# A nanobody against a Bradyrhizobium AraC family regulator

A glycine, with no side chain to cover its backbone, begins a short loop between two helices of the target, an AraC family transcriptional regulator from Bradyrhizobium. The binder is a nanobody that meets this loop and the helices around it. Every structure and binding effect described here is computed, not measured.

Target sequence: MKWKGRHADIMARFEEALAVRNEGHLNLSGLCATIGVPERTLRLCCAEFLGISPGRYHLLRRLNRARSALRRANPDTASVSEIARDHQFTELGRFAVAYRAVFGETPSSTLRRVSNGTE

Starting nanobody: QVQLVESGGGLVQPGGSLRLSCAASGFTTIIPIMGWYRQAPGKQRELVARFGLDAPPKYADSVKGRFTISGDNAKNTVYLQMNSLKPEDTAVYYCNARGFKLDPSFKLTEYWGQGTQVTVSS

A model of the two together, with the target as the first chain:
């Protein structure tokens, strides 16, 4: 999906800033200062274009990156806990719950490749 | 395979009510935006109602106060309660979702259902 107009520029800068600020907790005030918009404006853009809050979008992006890492990892040598920590998830139990809520399988299942993908 | 399946359409007298349902499958279990559009013969498809997971419902002016959108995020289902129906509400109603595919792209993509007919006639 491509966004157009002024709000599309804001969303593009938001995505760029998220890539640079790959931290666990999203510092929304700092991010908004960096991209040059009020926090309320960013929340409205996210609501309009994504339907989710900036914080939730950041979480989903981190979970997806962790999933990609789990899918590429060698199941014989890799650990779920290390991959979670690499993506700034410090509490493994909360990571596993959030991961399953989004992807419908556990991180261990993804690492071991026991899932049938989208089905 | 992403699927949106509508149900609940039909024929109703003016002033009556209908409840539309739309069940989604093939997405991640989080679908950021779900909603309803409608298209009457010879007219463009128009937004009726939508909501986001973190965004309040938005309604077309012509249906405010009469229609209510709601959802069950655990079941990836959206409902449209249509009260005080008028002949001008006659249209094919389409479910719409913007969601993330269960694939590495993690791309927000828009999907449409096949539509369900709503006819309001005396």
């Amino acid at each position: 999906m491509k966004w157009k107009g002024r709000h599309a520029d804001i969303m593009a800068r938001f995505e760029e800033a998220l890539a640079v600020r790959n931290e666990g907790h999203l510092n929304l005030s700092g991010l908004c200062a960096t991209i040059g918009v009020p926090e309320r404006t960013l929340r409205l853009c996210c609501a309009e274009f994504l339907g989710i809050s900036p914080g939730r979008y950041h979480l989903l992006r981190r979970l997806n990156r962790a999933r990609s890492a789990l899918r590429r990892a060698n199941p014989d040598t890799a650990s779920v806990s290390e991959i979670a920590r690499d993506h700034q998830f410090t509490e493994l139990g909360r990571f596993a719950v959030a991961y399953r809520a989004v992807f419908g399988e556990t991180p261990s299942s993804t690492l071991r490749r026991v899932s049938n993908g989208t089905e | 395979q992403v699927q949106l399946v509508e149900s609940g359409g039909g024929l109703v007298q003016p002033g009556g009510s209908l409840r539309l349902s739309c069940a989604a499958s093939g997405f991640t279990t989080i679908i950021p935006i779900m909603g309803w559009y409608r298209q009457a013969p010879g007219k463009q498809r128009e937004l009726v109602a939508r909501f986001g997971l973190d965004a309040p419902p938005k309604y077309a002016d012509s249906v405010k106060g009469r229609f209510t959108i709601s959802g069950d995020n655990a079941k990836n289902t959206v409902y449209l309660q249509m009260n005080s129906l008028k002949p001008e509400d006659t249209a094919v109603y389409y479910c719409n979702a913007r969601g993330f595919k269960l694939d590495p792209s993690f791309k927000l993509t828009e999907y449409w259902g096949q539509g369900t007919q709503v006819t309001v006639s005396s």

Numbering runs sequentially along each chain and follows no antibody scheme. Each candidate is made from, and compared with, the best design so far, called the parent. Replacements are always in the binder.

## I33L

Does I33L, in CDR1, cost anything in binding? No, it gains predicted binding. Both side chains lie against the target's L50 and G51, so the contacts do not explain the gain, though leucine's branching farther from the backbone may fit better. This candidate becomes the parent.

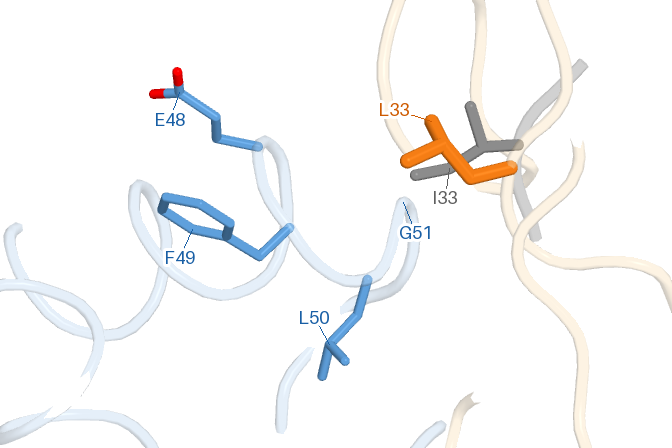
I33L beside the target's L50 and G51, with the old side chain gray, the new one orange and target residues blue. Only one of the repeated predictions is pictured each time, with dashes for its possible hydrogen bonds; the text counts only contacts that most of the models share.

## G52N and F100W

Do G52N in CDR2 and F100W in CDR3 favour binding or disfavour it? The prediction strongly disfavours the pair. Asparagine presses against the target's G51, which glycine only grazed. Tryptophan keeps the target's Y57 and L60 but trades I52 for L50, and binder D54 loses a hydrogen bond to target S53. Either larger residue may crowd the loop. The parent stays.

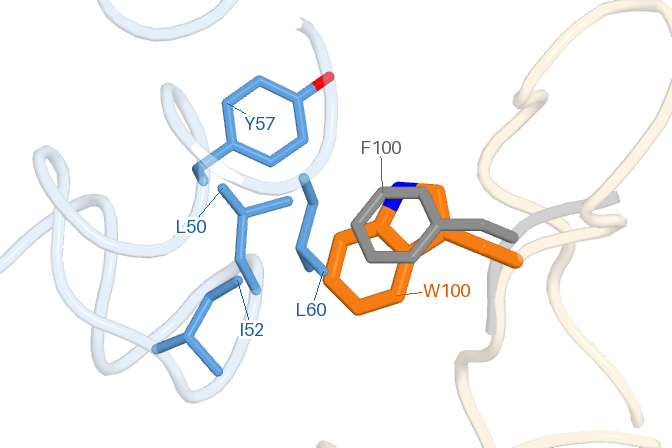
F100W with the target's L50, I52, Y57 and L60.

## D103A and F106R

Do D103A and F106R, both in CDR3, make the binder stick better? No, predicted binding is far worse, and the candidate cannot be placed reliably. In the parent, D103 has a backbone hydrogen bond to the target's N64, while F106 rests on Y57, L60, R61 and N64. A positive charge near the target's R61 is a plausible problem, but the two effects cannot be separated. Neither replacement is kept.

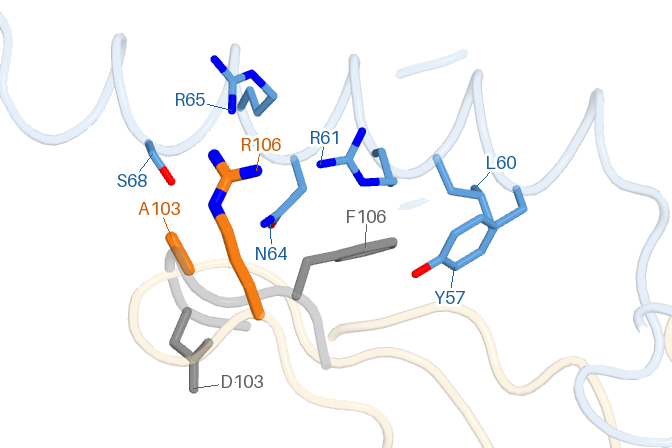
F106R and D103A, laid onto the parent's pose, near the target's Y57, L60, R61 and N64.

## R98L and L102P

Is there a price for R98L and L102P in CDR3? Yes, much of the predicted binding is lost. Leucine at 98 reaches the target's M1 and L50, but its side chain cannot supply arginine's hydrogen bond to the F49 backbone. Proline at 102 gives up leucine's contact with target F103. Either loss could matter, and the parent stands.

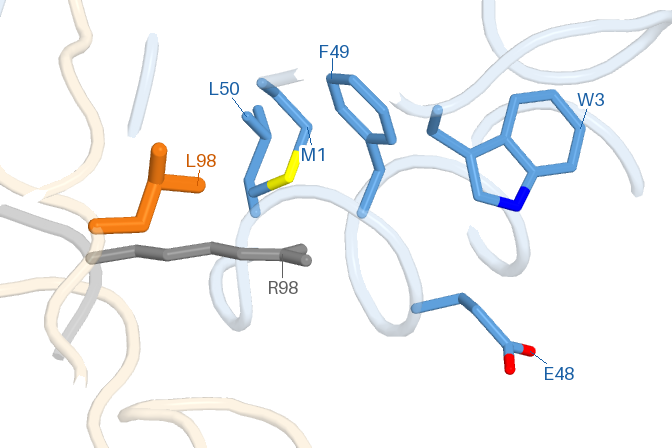
R98L with the target's M1, F49 and L50.

## F100Y

Does F100Y, in CDR3, help binding or hinder it? It is predicted to hinder it. Both rings touch the target's I52, Y57 and L60, but binder T29 and I30 lose contacts with target V102. Accommodating the added hydroxyl may shift CDR1. The parent keeps phenylalanine.

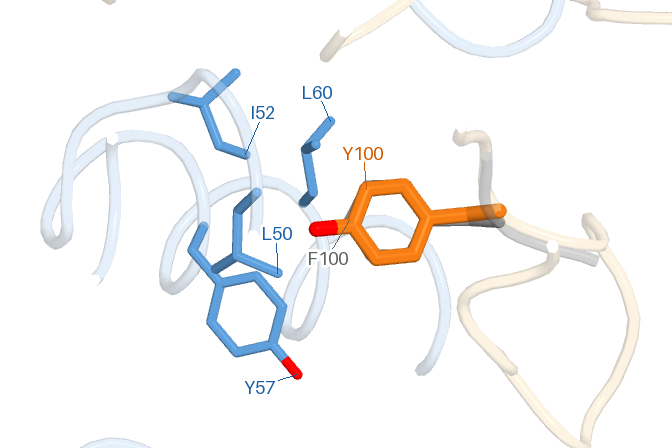
F100Y among the target's L50, I52, Y57 and L60.

## D103H and E110L

Would D103H and E110L, in CDR3, tighten binding? No, they make it much worse in the model. Histidine loses the backbone hydrogen bond to the target's N64, and position 110 has no lasting contact before or after. Binder F106 also leaves target L60, and binder T29 loses its hydrogen bonds to the target's A101 and V102. The binder may have shifted, and both replacements are dropped.

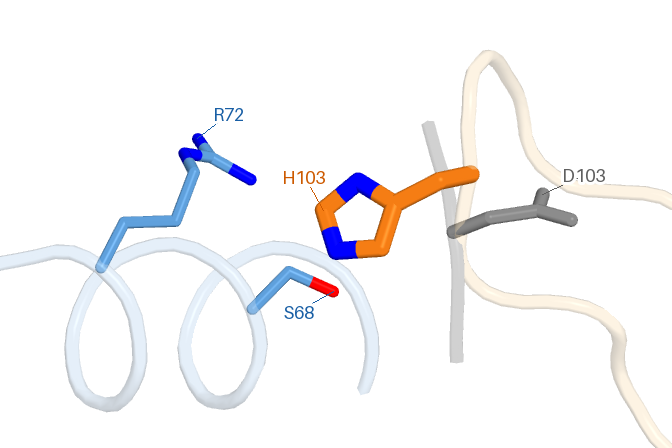
D103H near the target's S68 and R72, with the parent laid onto the new pose.

## F106N

Does F106N, in CDR3, cost any binding? Yes, the predicted loss is large. Asparagine hydrogen bonds to the target's N64 and touches R65, but abandons the ring's contacts with Y57, L60 and R61. Since this replacement comes alone, it suggests that a small polar group cannot substitute for broad nonpolar coverage of this helix. F106 stays.

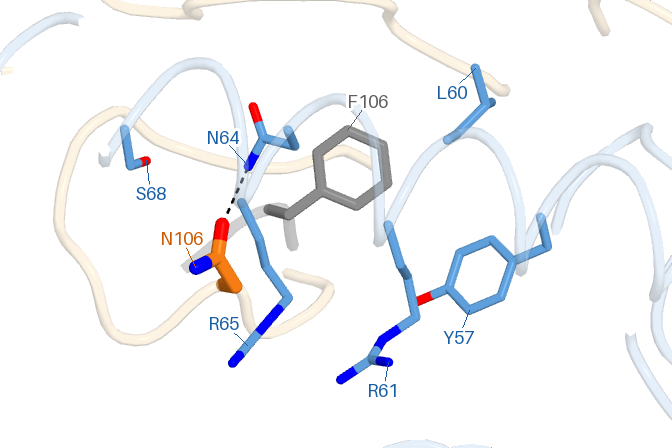
F106N with the target's Y57, L60, R61, N64 and R65.

## R50Y and P104L

Are R50Y in CDR2 and P104L in CDR3 favourable or unfavourable? They are strongly unfavourable, by prediction. Arginine and tyrosine both merely brush the target's E48, with tyrosine also grazing M1. Leucine reaches target R71, whereas proline skimmed N64 and S68. Binder R98 loses its hydrogen bond to the target's F49 backbone. Removing a charge near E48 or loosening CDR3 could be responsible. The parent is unchanged.

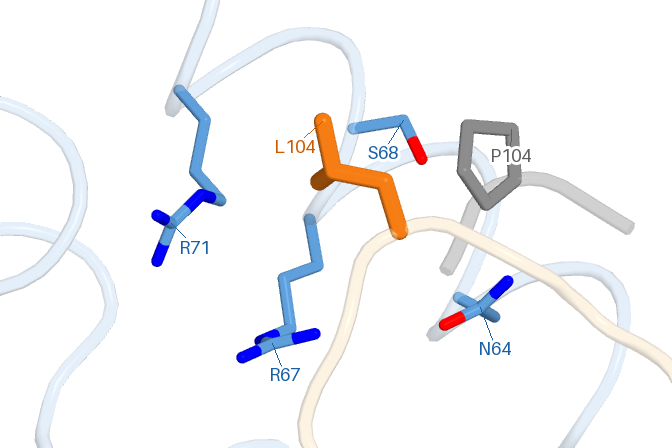
P104L with the target's N64, R67, S68 and R71.

## P32G and F100Y

Does the binder hold on better with P32G in CDR1 and F100Y in CDR3? Yes, predicted binding improves. Proline lay against the target's I52, while glycine only skims L50, G51 and I52. Tyrosine now meets the target's L50 and Y57, leaving the I52 and L60 contacts of phenylalanine.

F100Y alone hurt this same parent, so P32G makes the difference, perhaps by giving the larger ring room. Whether glycine would help without tyrosine is untested. Both replacements carry forward.

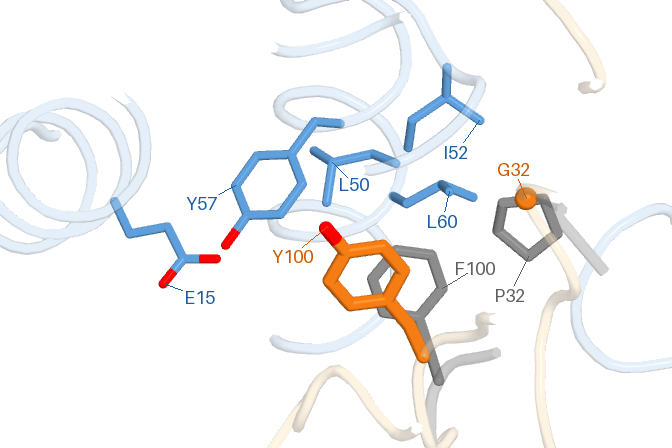
F100Y and P32G with the target's E15, L50, I52 and Y57.

## I30L and K58R

Do I30L in CDR1 and K58R in CDR2 sacrifice anything? No, predicted binding holds about level. Position 30 exchanges the target's V102 for L60, one nonpolar partner for another, and arginine preserves lysine's salt bridge to target E48. With no clear gain, the parent stays.

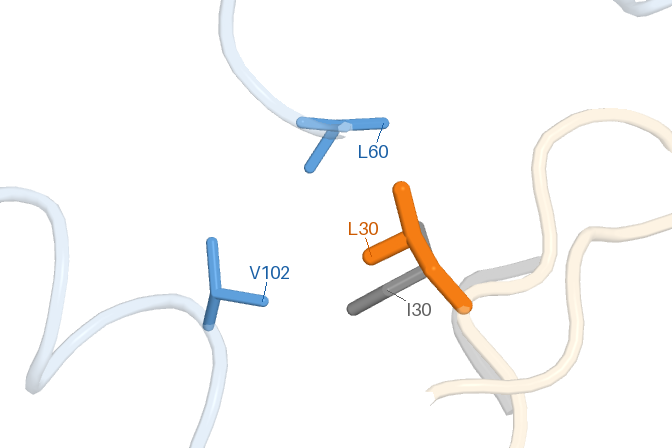
I30L with the target's L60 and V102.

## L33V and F106L

Do L33V in CDR1 and F106L in CDR3 work for binding or against it? They are predicted to work heavily against it. Valine touches the target's L50 instead of G51. Leucine at 106 keeps the target's L60, R61 and N64 but misses Y57, and binder K58 loses its salt bridge to target E48. Both side chains shrink and may underfill their sites, so neither can be singled out. The parent stands.

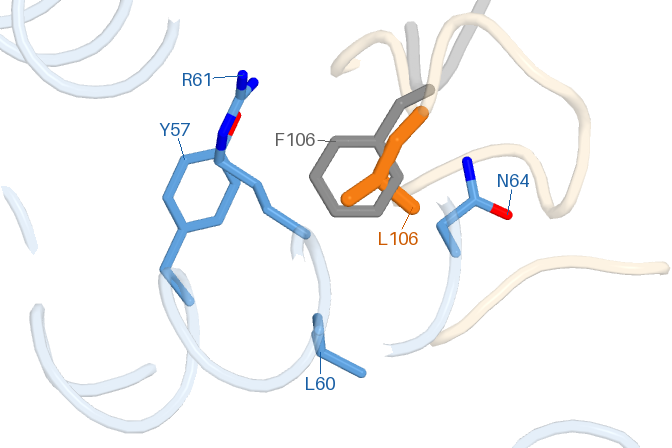
F106L with the target's Y57, L60, R61 and N64.

## D54E

Does D54E, in CDR2, strengthen binding? No, predicted binding is worse. Glutamate retains the hydrogen bonds to the target's G51 and S53 but loses the salt bridge to R56, and new nonpolar contacts elsewhere do not compensate. The charge is the same, so the extra methylene probably misplaces the carboxylate. D54 stays.

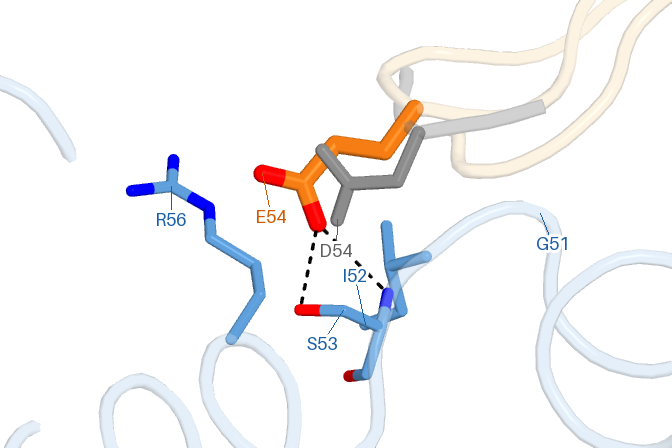
D54E with the target's G51, I52, S53 and R56.

## G32R and Y100D

Is binding lost with G32R in CDR1 and Y100D in CDR3? Yes, the predicted loss is severe, and the model finds no dependable binding position. The parent's glycine sits by the target's L50, G51 and I52, and its tyrosine covers L50 and Y57. Both replacements bring charge to a largely nonpolar patch, a likely mismatch, and arginine adds bulk. Neither is kept.

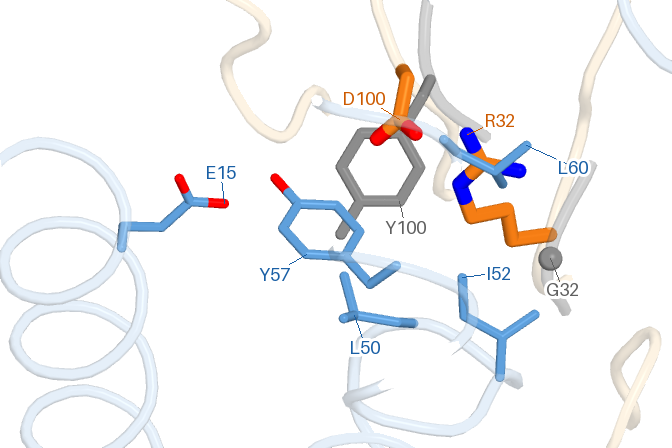
G32R and Y100D with the target's E15, L50, I52 and Y57.

## I31N and L53P

Do I31N in CDR1 and L53P in CDR2 favour binding or disfavour it? The prediction favours them. Asparagine reaches the target's L60, where isoleucine had no lasting contact. Proline gives up a backbone hydrogen bond to target G51, but keeps I52 and adds R56. Its ring may steady CDR2, although the credit cannot be divided between the two replacements. This candidate becomes the parent.

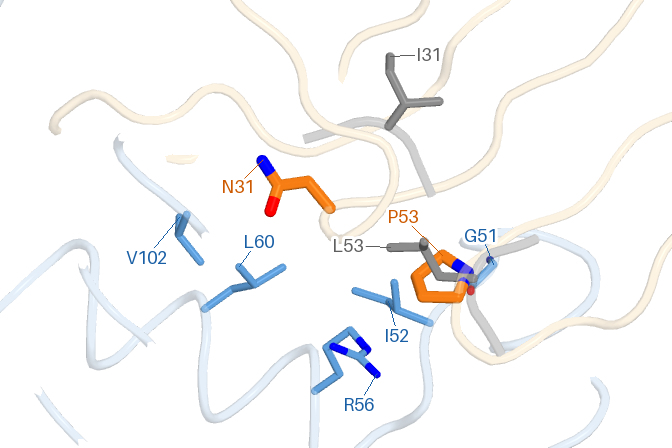
L53P and I31N with the target's G51, I52, R56 and L60.

## N31H and D103G

Do N31H in CDR1 and D103G in CDR3 improve the binder's grip? No, computed binding weakens. Histidine still touches the target's L60, and glycine keeps the backbone hydrogen bond to N64. Binder L102 trades target V102 for N64, but the contacts offer no clear cause. Glycine may make CDR3 too flexible. The parent stays.

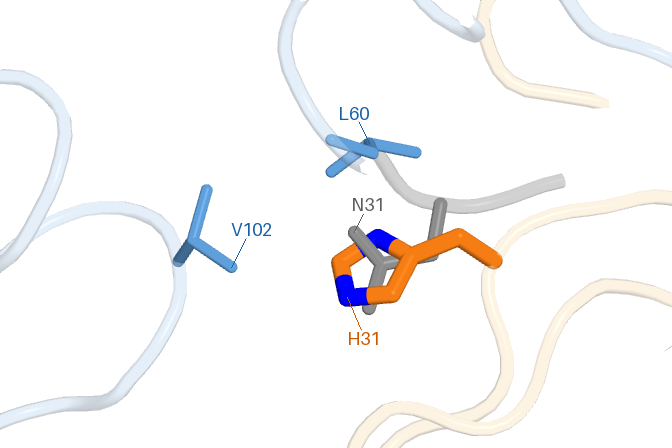
N31H with the target's L60 and V102.

## What this target wants

The best design carries I31N, P32G, I33L, L53P and F100Y. It is predicted to bind far better than the start, and its interface is modelled with confidence.

Final nanobody: QVQLVESGGGLVQPGGSLRLSCAASGFTTINGLMGWYRQAPGKQRELVARFGPDAPPKYADSVKGRFTISGDNAKNTVYLQMNSLKPEDTAVYYCNARGYKLDPSFKLTEYWGQGTQVTVSS

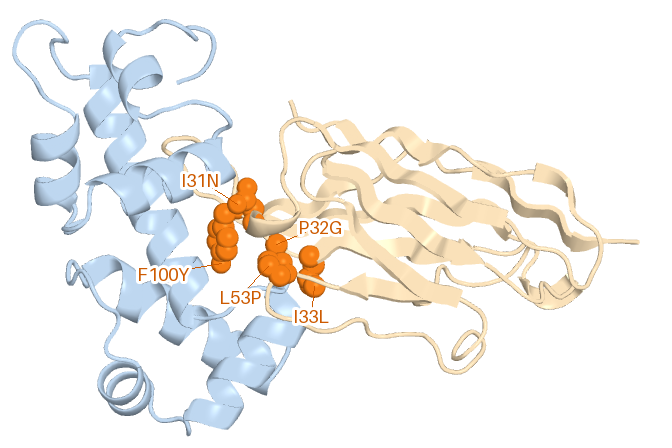
The final complex, with the target pale blue, the binder pale orange and side chains that differ from the start as orange spheres.

Against the target's Y57, L60, R61 and N64, the predictions favour a large nonpolar ring, the binder's F106. At the target loop they favour the short acid D54, which hydrogen bonds to G51 and S53 and pairs with R56. Binder L33 covers the target's F49, L50 and G51. Binder Y100 lies on L50 and Y57 and, in the final model, hydrogen bonds to E15, but it is favoured only alongside G32. Binder N31 and P53 are supported as a pair.

Less certainly, because they were changed only in pairs, the predictions favour keeping binder R98 at the target's F49 backbone, L102 against V102 and F103, and D103 beside N64. They argue against a small polar residue at binder position 106, a longer acid at 54, charges at 32 and 100 together, and added bulk at 52 and 100 together.